Side-chain edits in a minibinder against a Chitinophagaceae thioredoxin domain-containing protein

The starting design was an 87-residue minibinder, modelled against a thioredoxin domain-containing protein from Chitinophagaceae.

Target sequence, possibly one domain of the protein: MGCNDHLAKLKTGKEGQVLPRVNLLLMDSTTQINTSNIPIGKPIVIFLFSPYCPYCQAQTREIIDKQAELSEIRFYMVSAFPISTLKEYYKMFNLEKYPNITVAQDKQGFFRTYLNPPGFPYQAIYGRDKKLLYAFLGIVKLDNIKDFISQ

Starting design: QYLNYSLKALEKMLKSFKEEAKKKGDKFTAKEAKEFFTKFLKENGKENPEELADDLMYGFGFTNPENEITSEPVLIGIEFMIRVASQ

Predicted complex (target, then binder):
């Protein structure tokens, strides 16, 4: 797996800031949601991904395989890639079946500008109060996600 | 837009990459992968082959040129492009 050597805790300059208000397009190609409507009370992981990235595919597989341990985390899998491509990724991993996973297009690329991720996969971890705790480049293992959120 | 290639072009890319990986003993850097794609795109008549290769590397998540990789992650990326093009 080449990507674990790339795991890096990043300084975003946004630590402690509330999850920004962003309109996102869901995989039905018609429903838009706004991140301001995500409730407080559960940790939120913004997983910025490319559907073509094999390391994002591996990260997705980890999240799916460990769902029983992750049910209290709201995963938002967000990408600026074309909606038709994202729908194929959504279908391939059968992501519809996981109520704590939302897949969405950020067509305007808001998160790319706001977080300036150097690549994929990228995880921005928000606490129960919707404030940014950590950001990572690379695959993040389940145990690490749980540790970061418990702090 | 991003990564808009015909199915025939992608199938040729997959075959050519498999051949290149065999020649390198399935061990190369992300920089070498980009060099392969740049050469492939140029030889197949694409304008701006370096820019297009950068787009591929970005989409695949190969952002550190010195990282050692095997063929498998590259094949997974190309195979997903083929899946999309098959729709």
């Amino acid at each position: 797996m080449g990507c674990n050597d790339h795991l890096a805790k990043l300084k975003t300059g946004k630590e402690g800031q509330v999850l920004p208000r962003v309109n996102l397009l869901l995989m039905d190609s018609t429903t838009q949601i706004n991140t301001s409507n995500i409730p407080i009370g559960k940790p939120i992981v913004i997983f910025l991904f490319s559907p073509y990235c094999p390391y994002c595919q591996a990260q997705t597989r980890e999240i799916i395989d460990k769902q029983a341990e992750l049910s209290e985390i709201r995963f938002y899998m967000v990408s600026a890639f074309p909606i038709s491509t994202l729908k194929e990724y959504y279908k391939m991993f059968n992501l519809e079946k996981y109520p704590n996973i939302t897949v969405a297009q950020d067509k305007q690329g808001f998160f790319r500008t706001y977080l300036n991720p150097p690549g994929f996969p990228y995880q921005a971890i928000y606490g129960r109060d919707k404030k940014l705790l950590y950001a990572f480049l690379g695959i993040v293992k389940l145990d690490n996600i749980k540790d970061f959120i418990s702090q | 837009q991003y990564l808009n290639y015909s199915l025939k072009a992608l199938e040729k890319m997959l075959k050519s990459f498999k051949e290149e990986a065999k020649k390198k003993g399935d061990k190369f850097t992300a920089k070498e992968a980009k060099e392969f794609f740049t050469k492939f795109l140029k030889e197949n008549g694409k304008e701006n082959p370096e820019e297009l290769a950068d787009d591929l590397m970005y989409g695949f998540g190969f952002t550190n040129p010195e990282n050692e990789i095997t063929s498998e992650p590259v094949l997974i990326g190309i195979e997903f492009m083929i899946r999309v093009a098959s729709q």

The binder sat on the target mainly through helices 3 and 4. In helix 3, Y58 lay against target F81 and F120, F60 touched target Y52, and the backbone of G59 hydrogen-bonded to target S50 and the backbone of target C53. Binder F62, P73 and I76 gathered around target P54. In helix 4, F80 rested among target P51, Y52, T85, E88, Y89 and M92, and R83 formed a salt bridge with target E88.

Every structure and outcome here was predicted by computation, and none was measured. Each candidate was made from, and compared with, the best design so far, called the current lead. All edits are to binder residues.

1. Y58F, F62H, F80V and M81K together scored far below the starting design. No reliable pose emerged. The edits shrank the broadly contacting F80 and put more polar side chains where F62 had met target P54 and Y55 and M81 had met target Y52. Lost nonpolar contact is a plausible cause, but no single edit can be blamed.

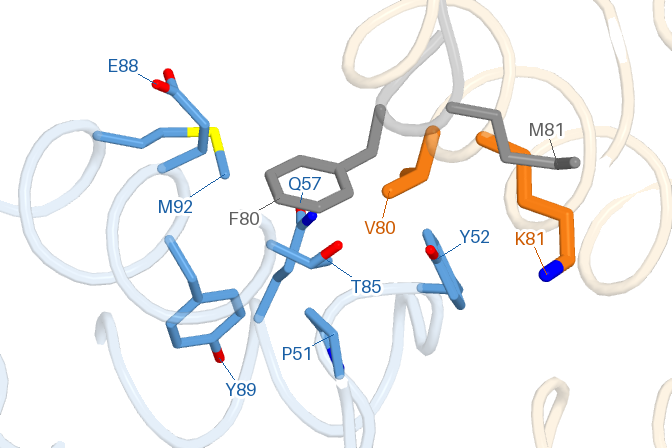
F80V and M81K near target P51, Y52, Y89 and M92, with old side chains in gray, new ones in orange and target residues in blue. These views use one predicted model apiece and draw its polar contacts as dashes; some don't hold up in repeat predictions, and the text doesn't count them.

2. Y2R left the prediction about level and was not kept. In the N-terminal loop, Y2 had rested on target F81. The arginine found no stable partner, while binder Q1 picked up target P82. The tyrosine's contact therefore appeared dispensable or easily offset.

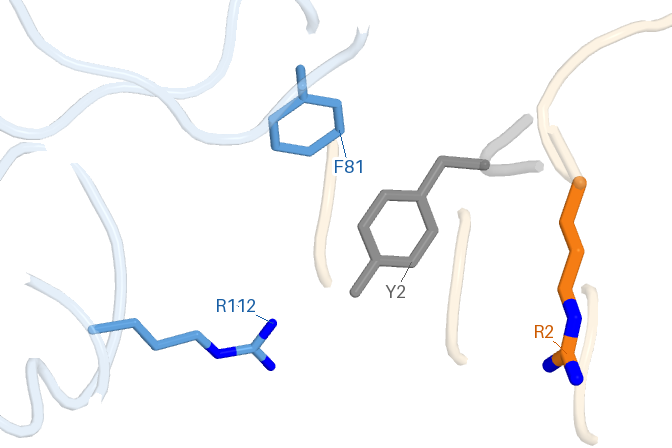
Y2R with target F81 and R112.

3. The combination of L3E, G61A, F62W and I69W came out far behind in the prediction. Binder residue 3 traded packing on target Y52 for hydrogen bonds to target S84 and T85, and Y2 took up contact with Y52. Neither tryptophan held onto the target, although F62 had covered target P54 and Y55 and I69 had grazed Y55. Binder A61 only brushed that tyrosine. The new polar contacts apparently did not make up for the lost packing.

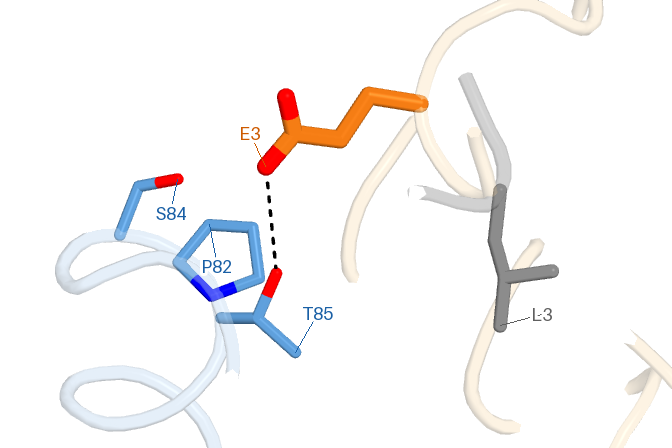
L3E with target P82, S84 and T85, the old binder laid onto the new pose.

4. V84T, in helix 4, was predicted to weaken binding greatly. Threonine is close to valine in size, with a hydroxyl in place of one methyl, and it still lay against target E88. Nearby, binder F80 lost touch with target T85. So small a change in contacts does not account for the size of the drop.

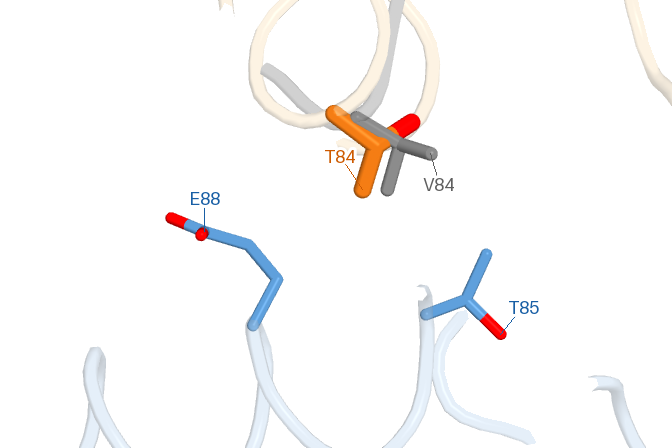
V84T with target T85 and E88.

5. F60A scored well below the current lead. The phenylalanine in helix 3 had pressed on target Y52, whereas alanine only skimmed target Y52, C53 and P54. Binder Y58 also left target F81, and the backbone hydrogen bond from binder G59 to target C53 disappeared. New contacts, from Y2 to target P82 and from T63 to the target P118 backbone, did not compensate. The ring probably helped seat the whole helix end.

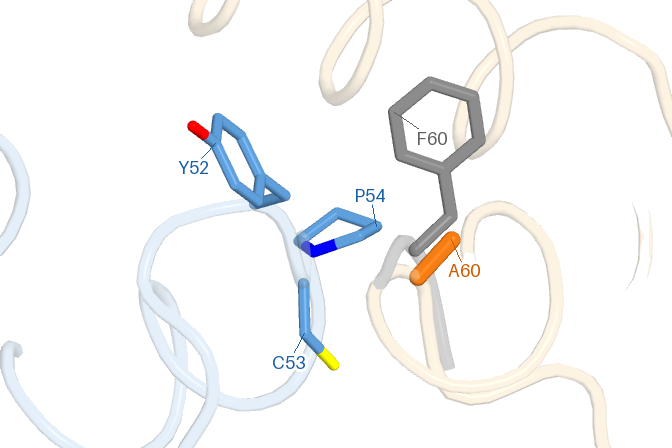
F60A with target Y52, C53 and P54.

6. With G59V, G61I, F80R and Q87W, the design fell far behind in the prediction. It could not be placed on the target with confidence. Branched side chains had replaced two glycines close to target C53, a charge had entered the largely nonpolar site of binder F80, and a bulky ring had replaced the glutamine beside target E88. Crowding or a poorly accommodated charge could each have contributed.

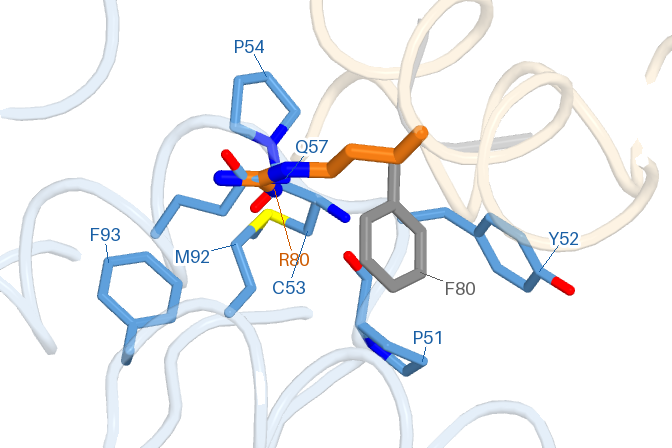
F80R with target P51, Y52, M92 and F93, the variant laid onto the earlier design's pose.

7. G61N was predicted to weaken binding. This loop glycine had only grazed target C53, Y55 and F120. Asparagine packed against C53 and F120 and hydrogen-bonded to the F120 backbone, while binder Y58 gained a hydrogen bond to target R112. These additions do not explain the decline. The loop may need backbone angles that glycine adopts more easily.

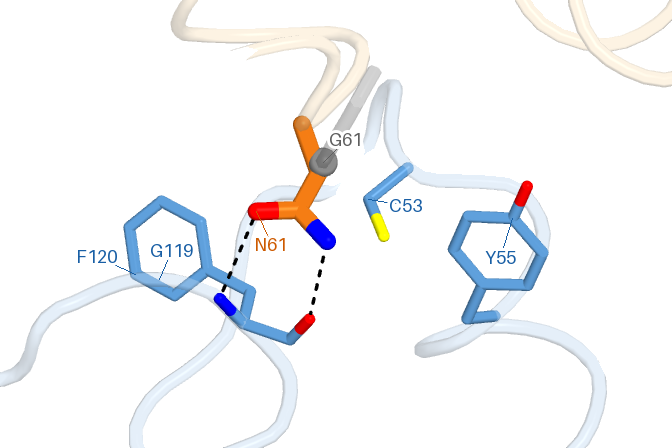
G61N with target C53, Y55, G119 and F120.

8. Y2E, Y58A, I69M and F80Q jointly scored far below the current lead. The model gave no dependable pose. Gone were the binder rings of Y2 and Y58, which had met target F81, and that of F80, which had reached target Y52, Y89 and M92. Small or polar replacements would be expected to cover these surfaces poorly, though their separate effects were not resolved.

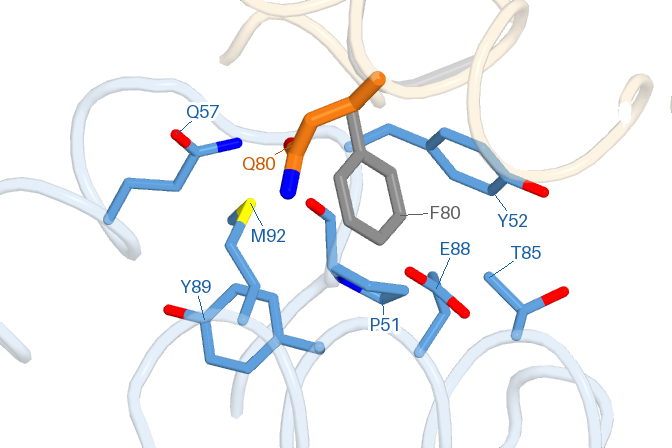
F80Q with target P51, Y52, Y89 and M92, the variant laid onto the earlier design's pose.

9. Q1F, G59A, F60H and I76G as a set were predicted to weaken binding sharply. Binder F1 gained contact with target F81, and A59 reached target Y52 and F81 with its backbone hydrogen bonds intact. However, H60 scarcely met target Y52, and G76 gave up target P54. The losses at 60 and 76 are the likelier causes, particularly as glycine also tends to destabilize a helix.

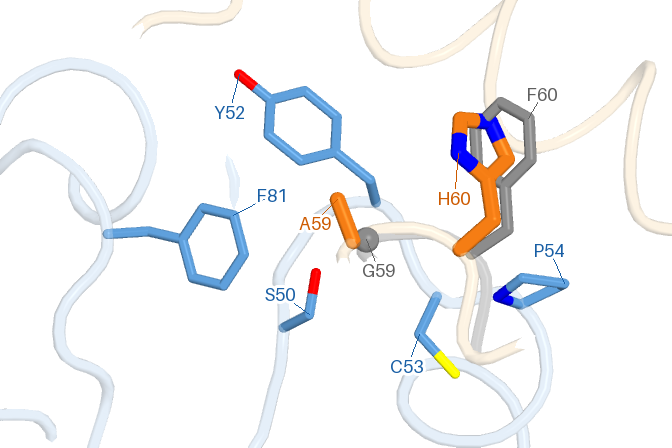
G59A and F60H with target S50, Y52, C53, P54 and F81.

10. I76L came out far behind in the prediction. Both isomers packed on target P54 from helix 4, and binder Y2 gained a contact with target P82. The contacts offer no explanation, although isoleucine's branching close to the backbone may fit the proline better.

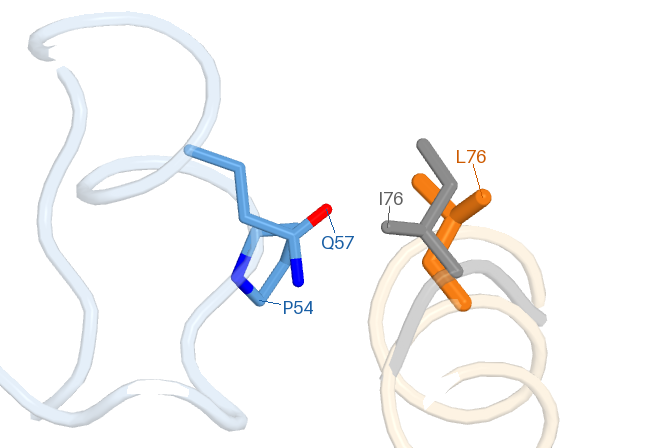
I76L with target P54 and Q57.

11. R83E was predicted to weaken binding severely. The arginine had lain along target E88 and M92 and formed a salt bridge with E88. With glutamate, no trustworthy pose was found. Reversing the charge presumably turned attraction into repulsion, and the shorter side chain offered less surface for packing.

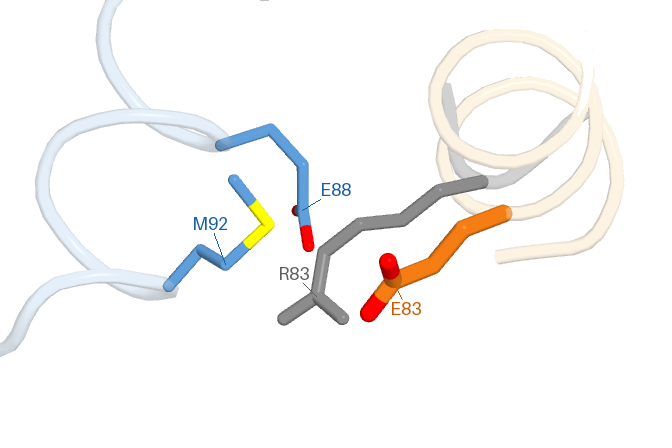
R83E with target E88 and M92, the variant laid onto the earlier design's pose.

12. G59A alone scored above the starting design and became the current lead. The backbone hydrogen bonds to target S50 and C53 persisted, and the added methyl packed against target Y52 and F81. It probably filled a small gap between those rings, and alanine also favors a helix more than glycine does. This suggested that the drop in candidate 9 arose from the accompanying edits.

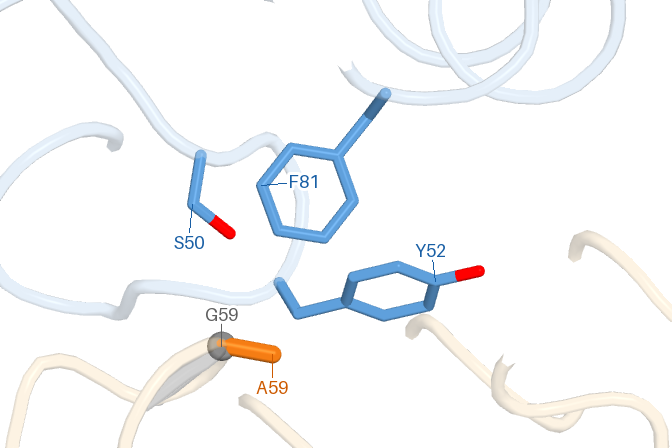
G59A with target S50, Y52 and F81.

13. F28W, N67L, P73L and F80Y, added together, were predicted to strengthen binding, and all were carried forward into the current lead. Binder Y80 retained most of the phenylalanine's packing and added hydrogen bonds to the backbone of target T85 and Y89. Binder L67 made a new contact with target Y55, L73 kept the proline's partners, target P54 and Y55, and W28 stayed off the interface. Elsewhere, binder T63 hydrogen-bonded to the target P118 backbone, and V84 shifted from target E88 to T85. The anchored hydroxyl and extra cover on target Y55 are both plausible contributors, but neither was isolated.

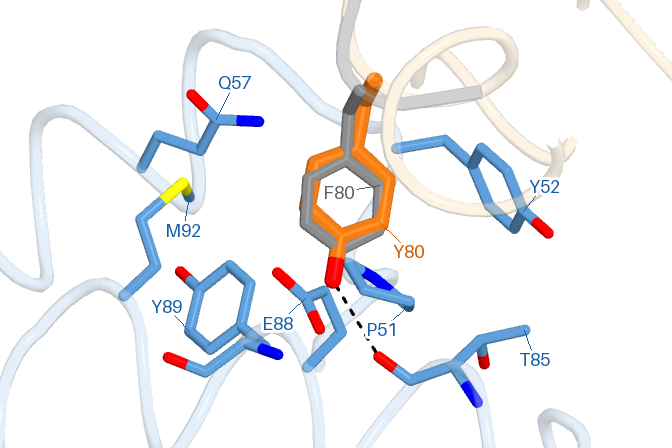
F80Y with target P51, Y52, T85, E88, Y89 and M92.

14. V84T, repeated on the new lead, scored about even with it and was not adopted. Valine had touched target T85, and threonine touched both target T85 and E88. The contrast with candidate 4 showed that this edit's predicted cost depended on its surroundings. Perhaps the hydrogen bonds of binder Y80 now steadied this part of helix 4.

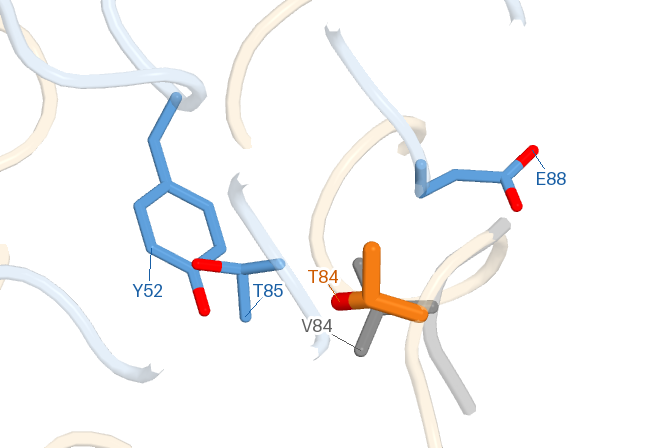
V84T with target Y52, T85 and E88.

15. A59I came out behind in the prediction. Isoleucine kept the alanine's backbone hydrogen bonds and its contacts with target Y52 and F81. Yet binder Y58 lost target F81, and binder V84 lost target T85. A space suited to a methyl may have taken the larger, branched group only by displacing other parts of the binder.

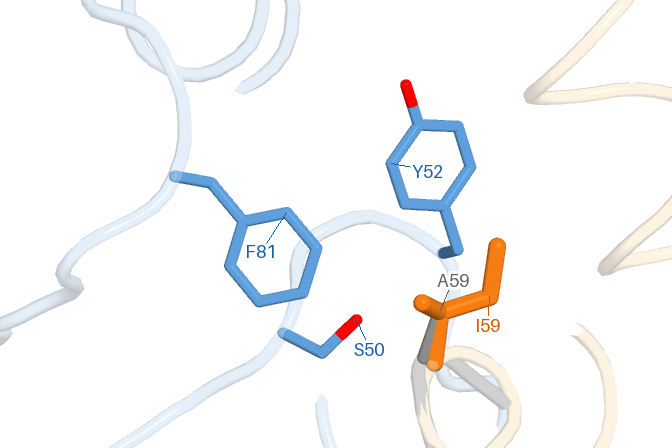
A59I with target S50, Y52 and F81.

16. A59M, L67Y, R83P and Q87G in combination scored far below the current lead. The pose was too uncertain for contacts to be assigned. Proline removed the salt bridge to target E88 and probably distorted helix 4, while methionine may have overfilled the space by target Y52 and F81. The edits at 67 and 87, formerly against target Y55 and E88 respectively, could not be judged separately.

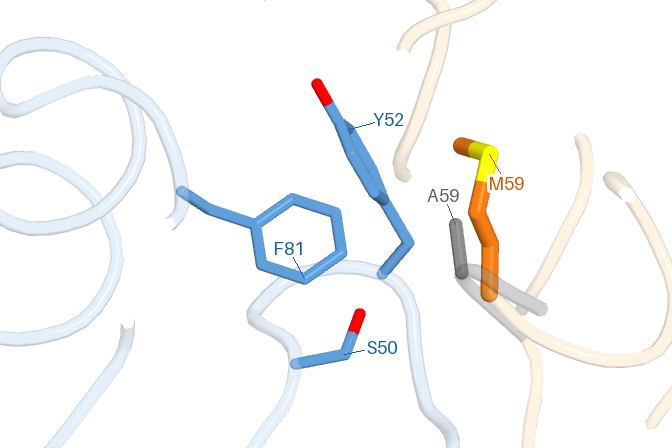
A59M with target S50, Y52 and F81.

17. Y80L was predicted to weaken binding substantially. Leucine still met target Y52 and M92 and now touched target Q57, but it lost target P51, E88 and Y89 along with the hydrogen bonds to the target backbone. Binder Y58 also came off target F81. Hydrophobicity alone seemed insufficient at a site that the longer aromatic side chain had spanned.

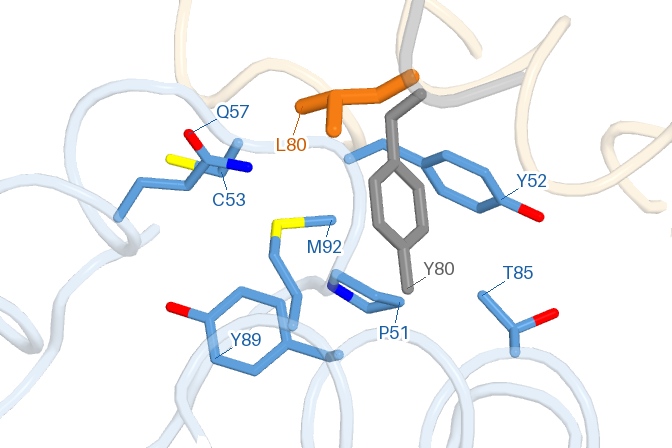
Y80L with target P51, Y52, Q57, T85, Y89 and M92.

18. Q87R made no appreciable difference to the prediction and was not retained. The C-terminal glutamine had rested on target E88, and arginine kept that contact while adding a salt bridge. An ion pair at a presumably exposed chain end may be worth little, especially with binder R83 already paired to the same glutamate.

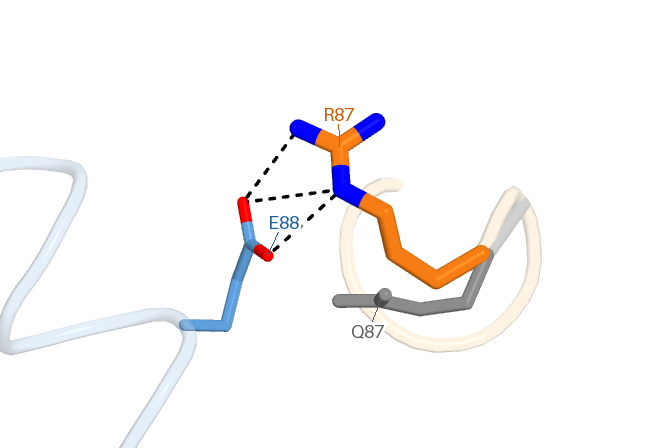
Q87R with target E88.

The best design overall was candidate 13, which carried F28W, G59A, N67L, P73L and F80Y. It scored far above the starting design, and its interface was predicted with confidence.

Final sequence: QYLNYSLKALEKMLKSFKEEAKKKGDKWTAKEAKEFFTKFLKENGKENPEELADDLMYAFGFTNPELEITSELVLIGIEYMIRVASQ

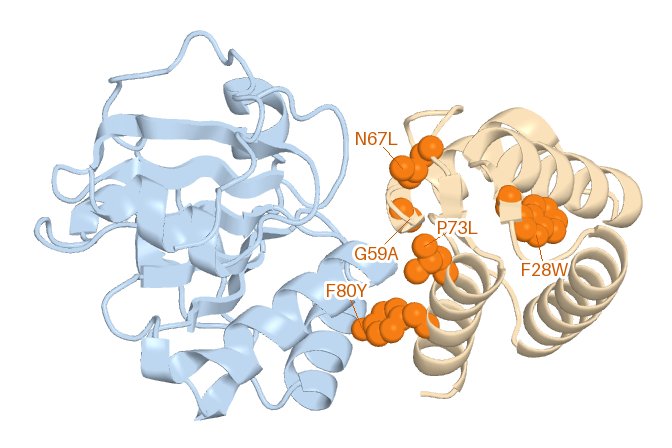
The final complex, with the target in pale blue, the binder in pale orange and side chains that differ from the start as orange spheres.

For this target, the predictions favor close nonpolar packing around the loop and helix turn from S50 to Y55. Binder position 59 is best served by alanine, which reaches target Y52 and F81 while its backbone hydrogen-bonds to target S50 and C53. Beside it, phenylalanine is favored at 60 and glycine at 61, and isoleucine at 76 suits target P54. Binder Y58 covers target F81 and F120, while F62, L67 and L73 cover target Y55, although none of these was tested alone.

On the target helix bearing T85, E88, Y89 and M92, the predictions favor an aromatic ring at binder position 80, with tyrosine able to hydrogen-bond to the target backbone, and arginine at 83 opposite target E88. The binder's chain ends appeared more tolerant, at positions 2 and 87. The predictions argue against bulk at 59, loss of the ring at 60 or 80, leucine at 76 and a negative charge at 83. They also showed that extra polar contacts, as at 61 and 87, need not improve a design.